Designing a nanobody against a PH domain, round by round

The target is a PH domain-containing protein from Intramacronucleata, possibly just one domain of it, with this sequence: MIMKEGWIFKRSRYLQQWKKRYAVLTKDHLLTFREKGTYINPTEAIKMDVCSTVKSSDDEINKEFSFKLDIAGTTFFFYAESYEEKEGWIGALGRSMIKPSIMIDEAFDNEYM

The starting binder is a nanobody (VHH) of 120 residues: QVQLQESGGGLVQAGGSLRLSCAASGRTSSILSMAWFRQTPGKEREFVAAIIWIGEIPLYADSVKGRLTISRGNAKNTVSLQMNVLKPDDTAVYYCAAGVRRGDEPTIYWGQGTQVTVSS

Structure prediction before any mutation:
């Protein structure tokens, strides 16, 4: 199930060049592609359960509408075409990093159950 | 080189089922994904379903959600497309595709296609 998809720009890790990518967020992976609509040649596949943070990076890298994903030892940078799209991606990515089975009654303390 | 062989096509009544299979051979270690596309005469090839090897992530076109299921087969480098509740609109040549990353340029290998005909 696709949770969000659309064009974004992704910074290459070695040369730090911005590349246009078609991003597809599923329940547990962020995939990027060079083309829209084929879904068969990902350029990146990022498992969301190993990501630690998603947040704005405009000031950090001096790039408007940018955001980052932190994974142990690696950071991915992206930018969107607008503030609204950037916020949409941060929200969608943040939601995908939350595992659905974390709420049990004993975990909320005895006063809730 | 990657070679793809489809099987399982045929004639089926509306509401019926078919299972397509595709086996990849050759230099298969670089396959990133496998997919099904379909085409009717006079129209462009249409994406149906894909499965991304890493994580075995299925992706579907909106027109087929809930009726078609892509999965990896038991044999290595094999995918299946389970097609249920078939409609006449599903009539097409179904092509298997394999996505391969070779250097900086993505490459798609195509099978020869298998005909699916759904009669009313």
């Amino acid at each position: 199930m696709i949770m969000k998809e659309g064009w974004i720009f992704k910074r290459s890790r070695y040369l730090q060049q911005w590349k246009k990518r078609y991003a597809v967020l599923t329940k547990d992976h962020l995939l990027t592609f060079r083309e829209k609509g084929t879904y068969i040649n990902p350029t990146e596949a990022i498992k969301m359960d190993v990501c630690s943070t998603v947040k704005s990076s405009d000031d950090e890298i001096n790039k408007e509408f940018s955001f980052k994903l932190d994974i142990a030892g690696t950071t991915f940078f992206f930018y969107a075409e607008s503030y609204e799209e950037k916020e949409g991606w941060i929200g969608a990515l943040g939601r995908s990093m939350i595992k659905p089975s974390i709420m049990i009654d004993e975990a909320f303390d005895n006063e809730y159950m | 080189q990657v070679q793809l062989q489809e099987s399982g096509g045929g004639l089926v009544q509306a509401g019926g089922s078919l299972r397509l299979s595709c086996a990849a051979s050759g230099r298969t270690s670089s396959i990133l994904s496998m997919a099904w596309f379909r085409q009717t005469p006079g129209k462009e090839r249409e994406f149906v379903a894909a499965i991304i090897w890493i994580g075995e992530i299925p992706l579907y076109a909106d027109s087929v959600k809930g009726r078609l299921t892509i999965s990896r087969g038991n044999a290595k480098n094999t995918v299946s497309l389970q097609m249920n509740v078939l409609k006449p609109d599903d009539t097409a040549v179904y092509y298997c595709a394999a996505g391969v990353r070779r250097g900086d340029e993505p490459t798609i290998y195509w099978g020869q296609g298998t005909q699916v005909t759904v009669s009313s």

The site combines strand residues of the target (H29, L31, F33, T43 and A45) with loop residues (I2, T26, R34 and the stretch G37, T38, Y39, I40, N41, P42). The nanobody meets it with its three variable loops, CDR1, CDR2 and CDR3, and part of its framework. Numbering is sequential along each chain and follows no antibody scheme. All structures and binding effects described here are computed, and none has been measured in a laboratory. Each round makes substitutions in the current lead, the best nanobody so far, and is compared with it.

Round 1 pairs G99N with D104F, both in CDR3, and the result is a large predicted loss. In the starting design, G99 lies at the edge of contact with target I40 and N41, and the backbone of D104 hydrogen-bonds to target R34. The variant cannot be placed on the target with confidence, so there are no new contacts to read. A side chain in place of glycine may crowd the loop, and phenylalanine removes a negative charge near an arginine, but the two effects cannot be separated. The starting design remains the current lead.

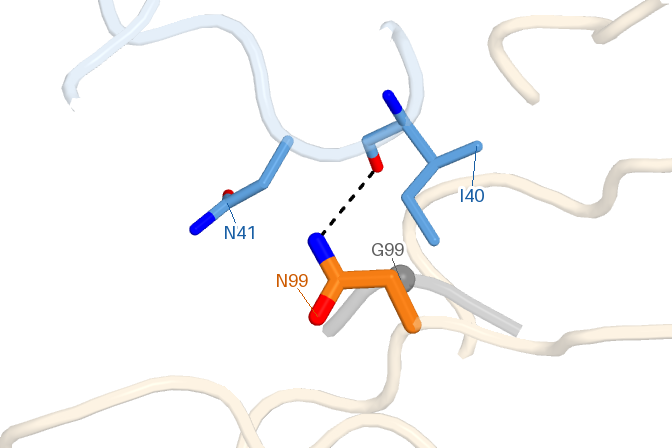
G99N beside target I40 and N41, with the old side chain in gray, the new one in orange and target residues in blue. In every panel, a dashed line is a polar contact in that particular model; the text follows the consensus of the predictions, so the two can differ.

Round 2 makes P106L in CDR3, which ranks better. Leucine rests against target R34 and N41, just as proline did, and binder R101 gains a hydrogen bond to the backbone of target T43. Leucine may fit the nonpolar stem of the arginine more closely, or removing the proline ring may let CDR3 settle differently. P106L is carried forward.

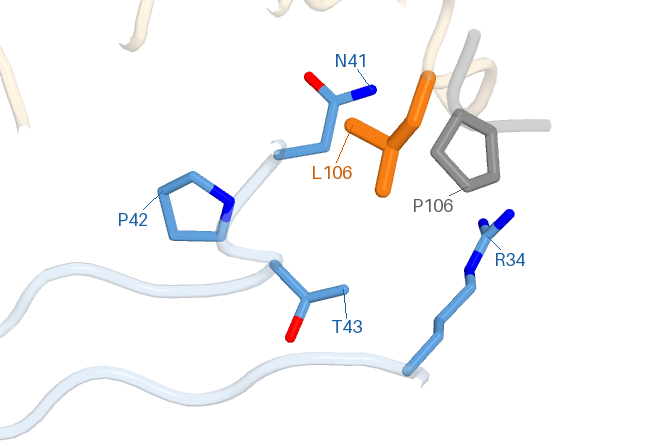
P106L with target R34, N41, P42 and T43.

Round 3 tries T107D, next along CDR3, and the modelled interaction gets stronger. Both threonine and aspartate hydrogen-bond to target N41 through their backbone, a bond that needs no particular side chain. The added negative charge might suit the surroundings, but the contacts do not explain the gain. T107D joins the current lead.

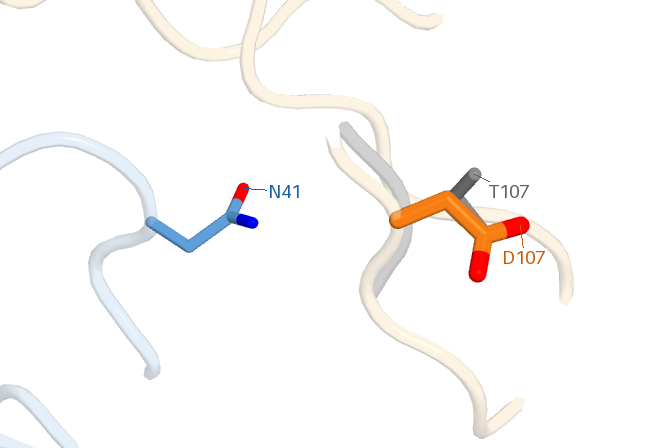
T107D with target N41.

In round 4, I54G in CDR2 is predicted to destabilize the complex severely. The isoleucine only grazes target H29 and A45, and the glycine grazes H29 and K47. Nearby, binder I52 loses its packing against target F33. Glycine makes a backbone more flexible, so I54 may matter more for holding CDR2 in shape than for its own contacts. The substitution is dropped.

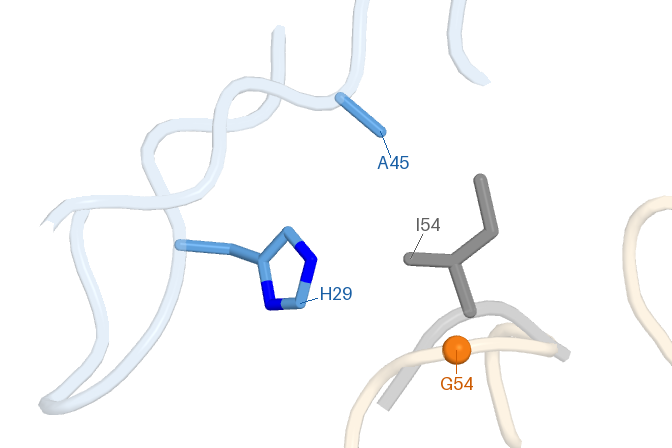
I54G with target H29 and A45.

Round 5 combines I57V and L59I in CDR2, and the pair ranks worse. I57 lies against target H29 and L31, whereas the shorter valine meets T26 and H29. Position 59 keeps target I2 and Y39 as partners. Losing reach toward the hydrophobic L31 could be the cost, as could the different branching at 59. Neither substitution is kept.

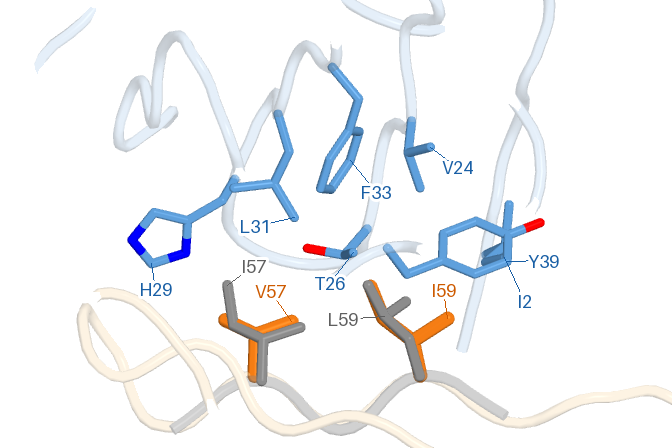
L59I and I57V with target I2, V24, T26, H29, L31, F33 and Y39.

Round 6 tests L106F in CDR3, which is computed to be highly unfavorable. Phenylalanine keeps leucine's contacts with target R34 and N41 and extends to T43, but binder I52 comes away from target F33. The rigid ring may be too large for this spot, shifting the nanobody at the expense of CDR2. Leucine stays.

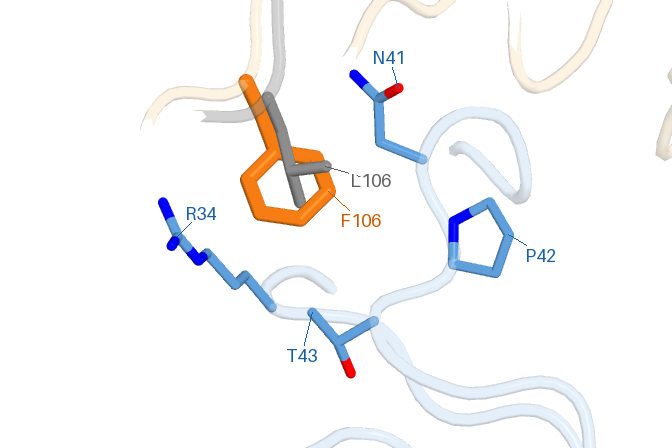
L106F with target R34, N41, P42 and T43.

Round 7 introduces A98W at the base of CDR3 and gives a predicted loss. Alanine has only marginal contact with target I40, and tryptophan, for all its size, has no more. Binder L32 picks up packing against target N41, which suggests some rearrangement, but the contacts show no clear cause for the loss. The current lead is unchanged.

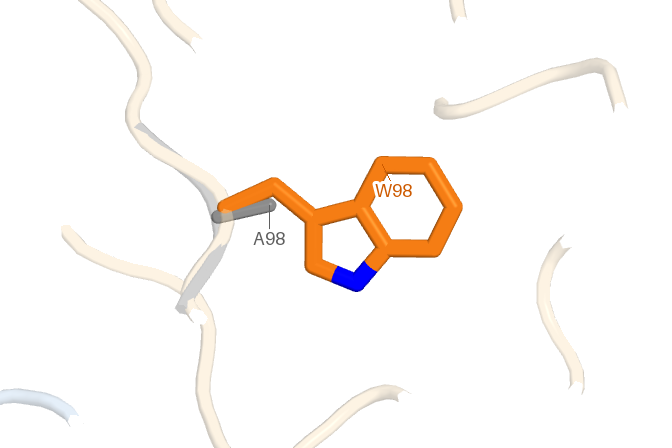
A98W, with the old binder laid onto the new pose and no target residue close enough to be drawn.

Round 8 tries A98V at the same position, and it too ranks worse. Valine, like alanine, scarcely reaches target I40. Since both a modest and a large increase in size fare poorly without adding contact there, the position may have little spare room within the nanobody's own structure. Alanine is retained.

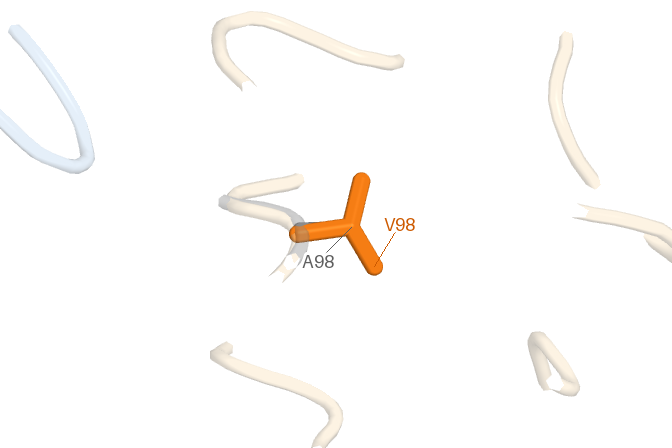
A98V, with no target residue close enough to be drawn.

Round 9 joins S33E in CDR1 with R101H in CDR3, and the design ranks far worse. S33 sits against target I40 and hydrogen-bonds to its backbone, while R101 only brushes target P42 and T43 in this model of the current lead. No reliable binding arrangement emerges for the variant. Glutamate is longer than serine and cannot normally donate a hydrogen bond, making it a plausible culprit, though histidine may contribute. Both are discarded.

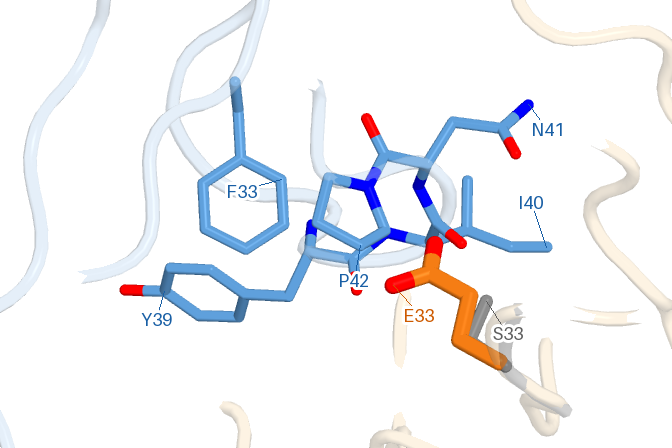
S33E, with the variant laid onto the earlier design's pose beside target F33, Y39, I40, N41 and P42.

Round 10 makes A35G in CDR1 and D107L in CDR3, and the modelled interaction gets weaker. Without alanine's methyl group, position 35 goes from packing against target I40 to hardly meeting it. Leucine at 107 preserves the backbone hydrogen bond to target N41. Binder A50 also loses target Y39, and binder I52 loses target F33. A gap beside I40 could loosen the fit, but the loss of the aspartate may matter too. The current lead stands.

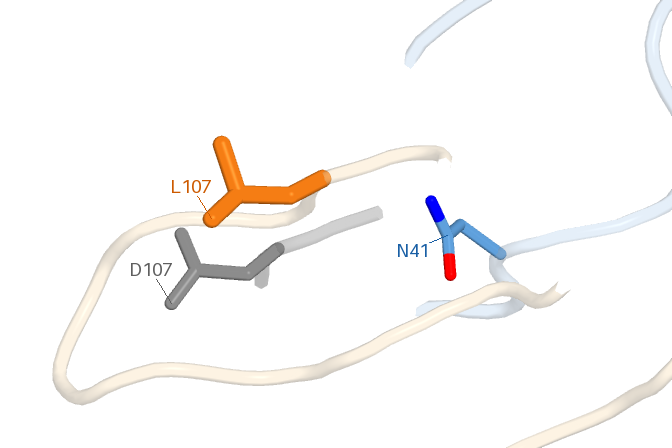
D107L with target N41.

In round 11, A50G in CDR2 and G99R in CDR3 together bring a large predicted loss. A50 had packed against target Y39, and G99 had lain just within reach of target I40 and N41. The variant's position on the target is too uncertain to interpret. Both variants that replace G99 have behaved this way, hinting that a side chain fits poorly there, although each carries a second substitution. The pair is set aside.

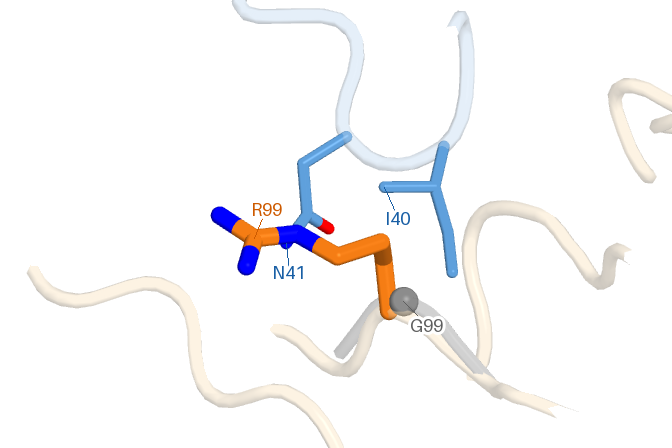
G99R, with the variant laid onto the earlier design's pose beside target I40 and N41.

Round 12 tests A35F in CDR1 alone, and it ranks far worse. Alanine fits against target I40, while the phenylalanine variant yields no trustworthy model of the complex. The ring probably takes up space that I40 needs. Read with round 10, this suggests that a methyl group is about the size this position accommodates, and A35 stays.

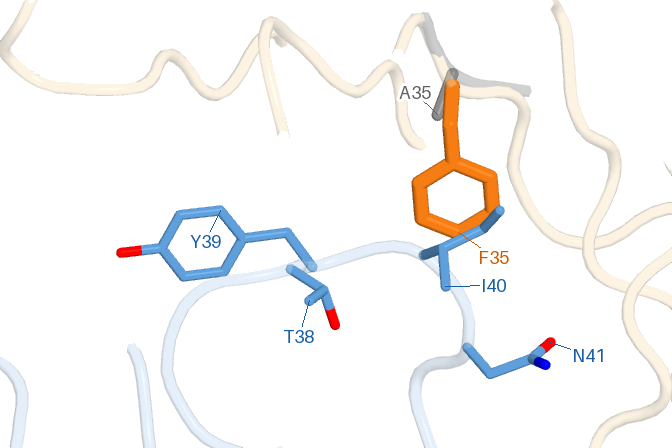
A35F, with the variant laid onto the earlier design's pose beside target T38, Y39, I40 and N41.

Round 13 makes I52F in CDR2, and the modelled interaction gets much weaker. Isoleucine packs against target F33 and P42, and phenylalanine adds L31, Y39 and I40. Its neighbors lose out, however: binder F47 parts from target T38, binder A50 from target Y39, and binder I57 from target L31. The ring seems to act as a wedge, showing how one residue can touch more of the target while the overall fit deteriorates. Isoleucine is kept.

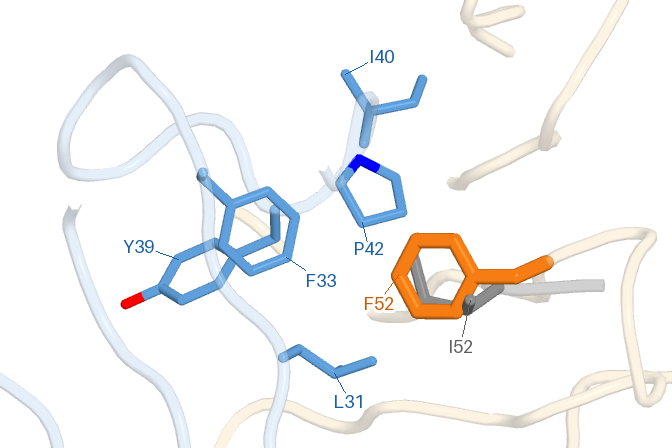
I52F with target L31, F33, Y39, I40 and P42.

Round 14 combines L32I in CDR1 with P58A in CDR2, for a predicted gain. Position 32 rests on target P42 before and after, and position 58 has no consistent target contact in either form. Binder I54 now packs against target A45, while the backbone hydrogen bond from binder V100 to target N41 disappears. A reshaped contact with P42 or a less constrained CDR2 could be responsible, and neither substitution can be credited alone. Both enter the current lead.

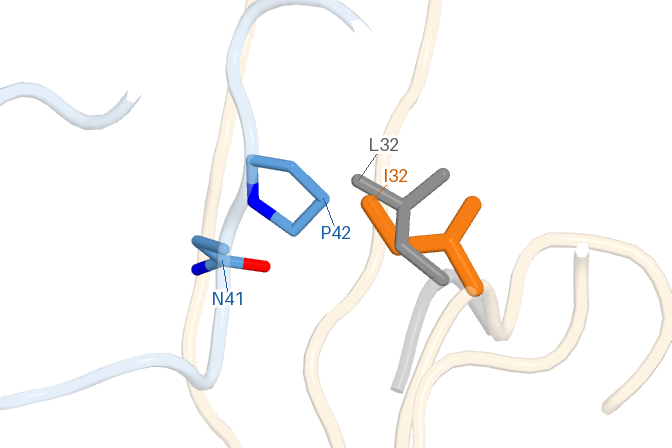
L32I with target N41 and P42.

Round 15 applies L106P, restoring the original CDR3 residue, and this is computed to be unfavorable. Proline still lies against target R34 and N41, but binder R101 loses its hydrogen bond to the backbone of target T43, and the backbone of binder D104 loses its bond to target R34. This mirrors round 2 and supports the inference that leucine helps position the surrounding loop. L106 remains.

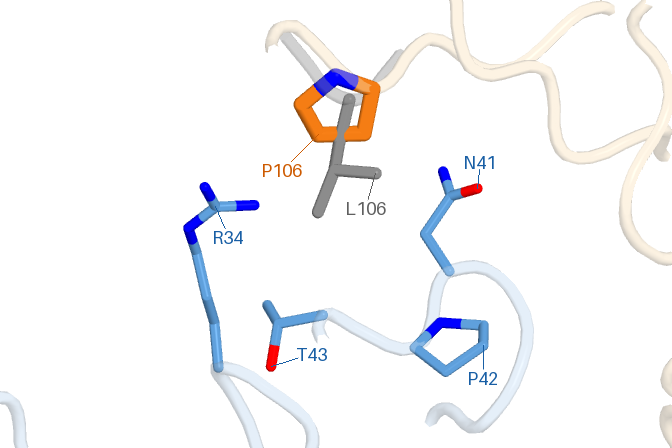
L106P with target R34, N41, P42 and T43.

Round 16 pairs L59F in CDR2 with I108L in CDR3, and the design ranks worse. Phenylalanine keeps leucine's contacts with target I2 and Y39 and spreads onto V24, T26 and L31. Position 108 packs against target I40 either way. Binder I52 loses target L31 and F33, so the ring may be displacing it, though an effect of I108L cannot be excluded. Neither is adopted.

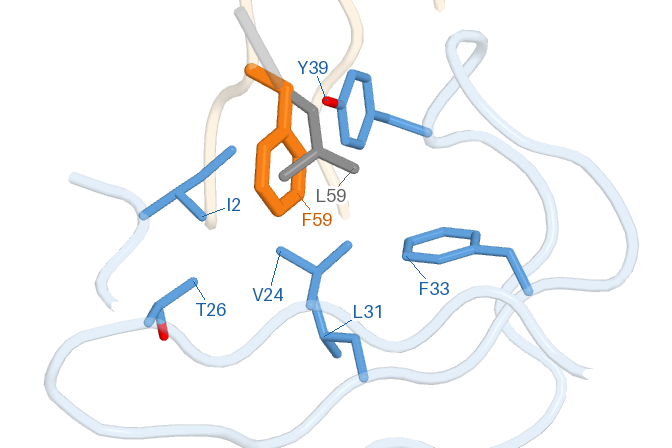
L59F with target I2, V24, T26, L31, F33 and Y39.

The best design overall is the one from round 14, carrying L32I, P58A, P106L and T107D. It ranks far better than the starting design, and its interface is predicted with confidence.

Its sequence is: QVQLQESGGGLVQAGGSLRLSCAASGRTSSIISMAWFRQTPGKEREFVAAIIWIGEIALYADSVKGRLTISRGNAKNTVSLQMNVLKPDDTAVYYCAAGVRRGDELDIYWGQGTQVTVSS

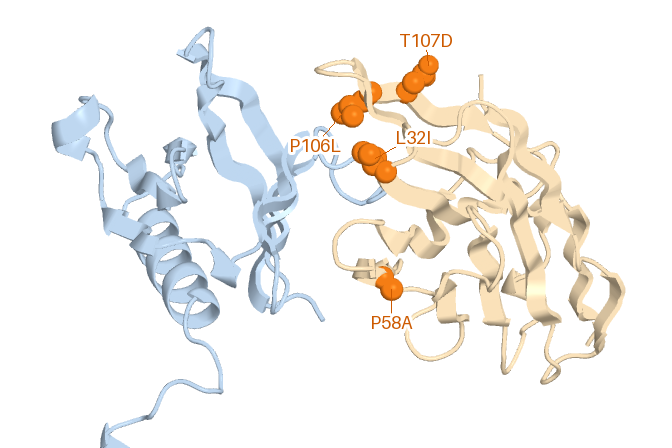
The whole final complex, with the target in pale blue, the binder in pale orange and the side chains that differ from the start as orange spheres.

The predictions favor a binder that fits closely around the target loop from G37 to P42. Target I40 is held by binder S33, A35 and I108, with the serine also bonding to its backbone. Target Y39 is covered by binder F47, A50 and L59, target T38 by the framework's F37 and F47, and target P42 by binder I32 and I52. Small residues appear best at binder positions 33, 35, 50, 98 and 99, with the firmest evidence at 35 and 98, where substitutions were tested singly.

On the target's strands, the models favor medium-sized aliphatic side chains from CDR2: binder I52 against target L31 and F33, binder I54 against target A45, and binder I57 against target H29 and L31. In CDR3, they favor leucine at 106 against target R34 and N41, and aspartate over threonine at 107. Hydrogen bonds complete that side, from the backbones of binder D104 and D107 to target R34 and N41 respectively, and from binder R101 to the backbone of target P42 and T43.

What the predictions disfavor is extra bulk, especially an aromatic ring at binder position 35, 52, 98 or 106 and perhaps 59, along with glycine at 54. A new contact deserves caution when it costs an existing one, and the packing of binder I52 against target F33, lost in several of the poorer variants, is a useful one to watch.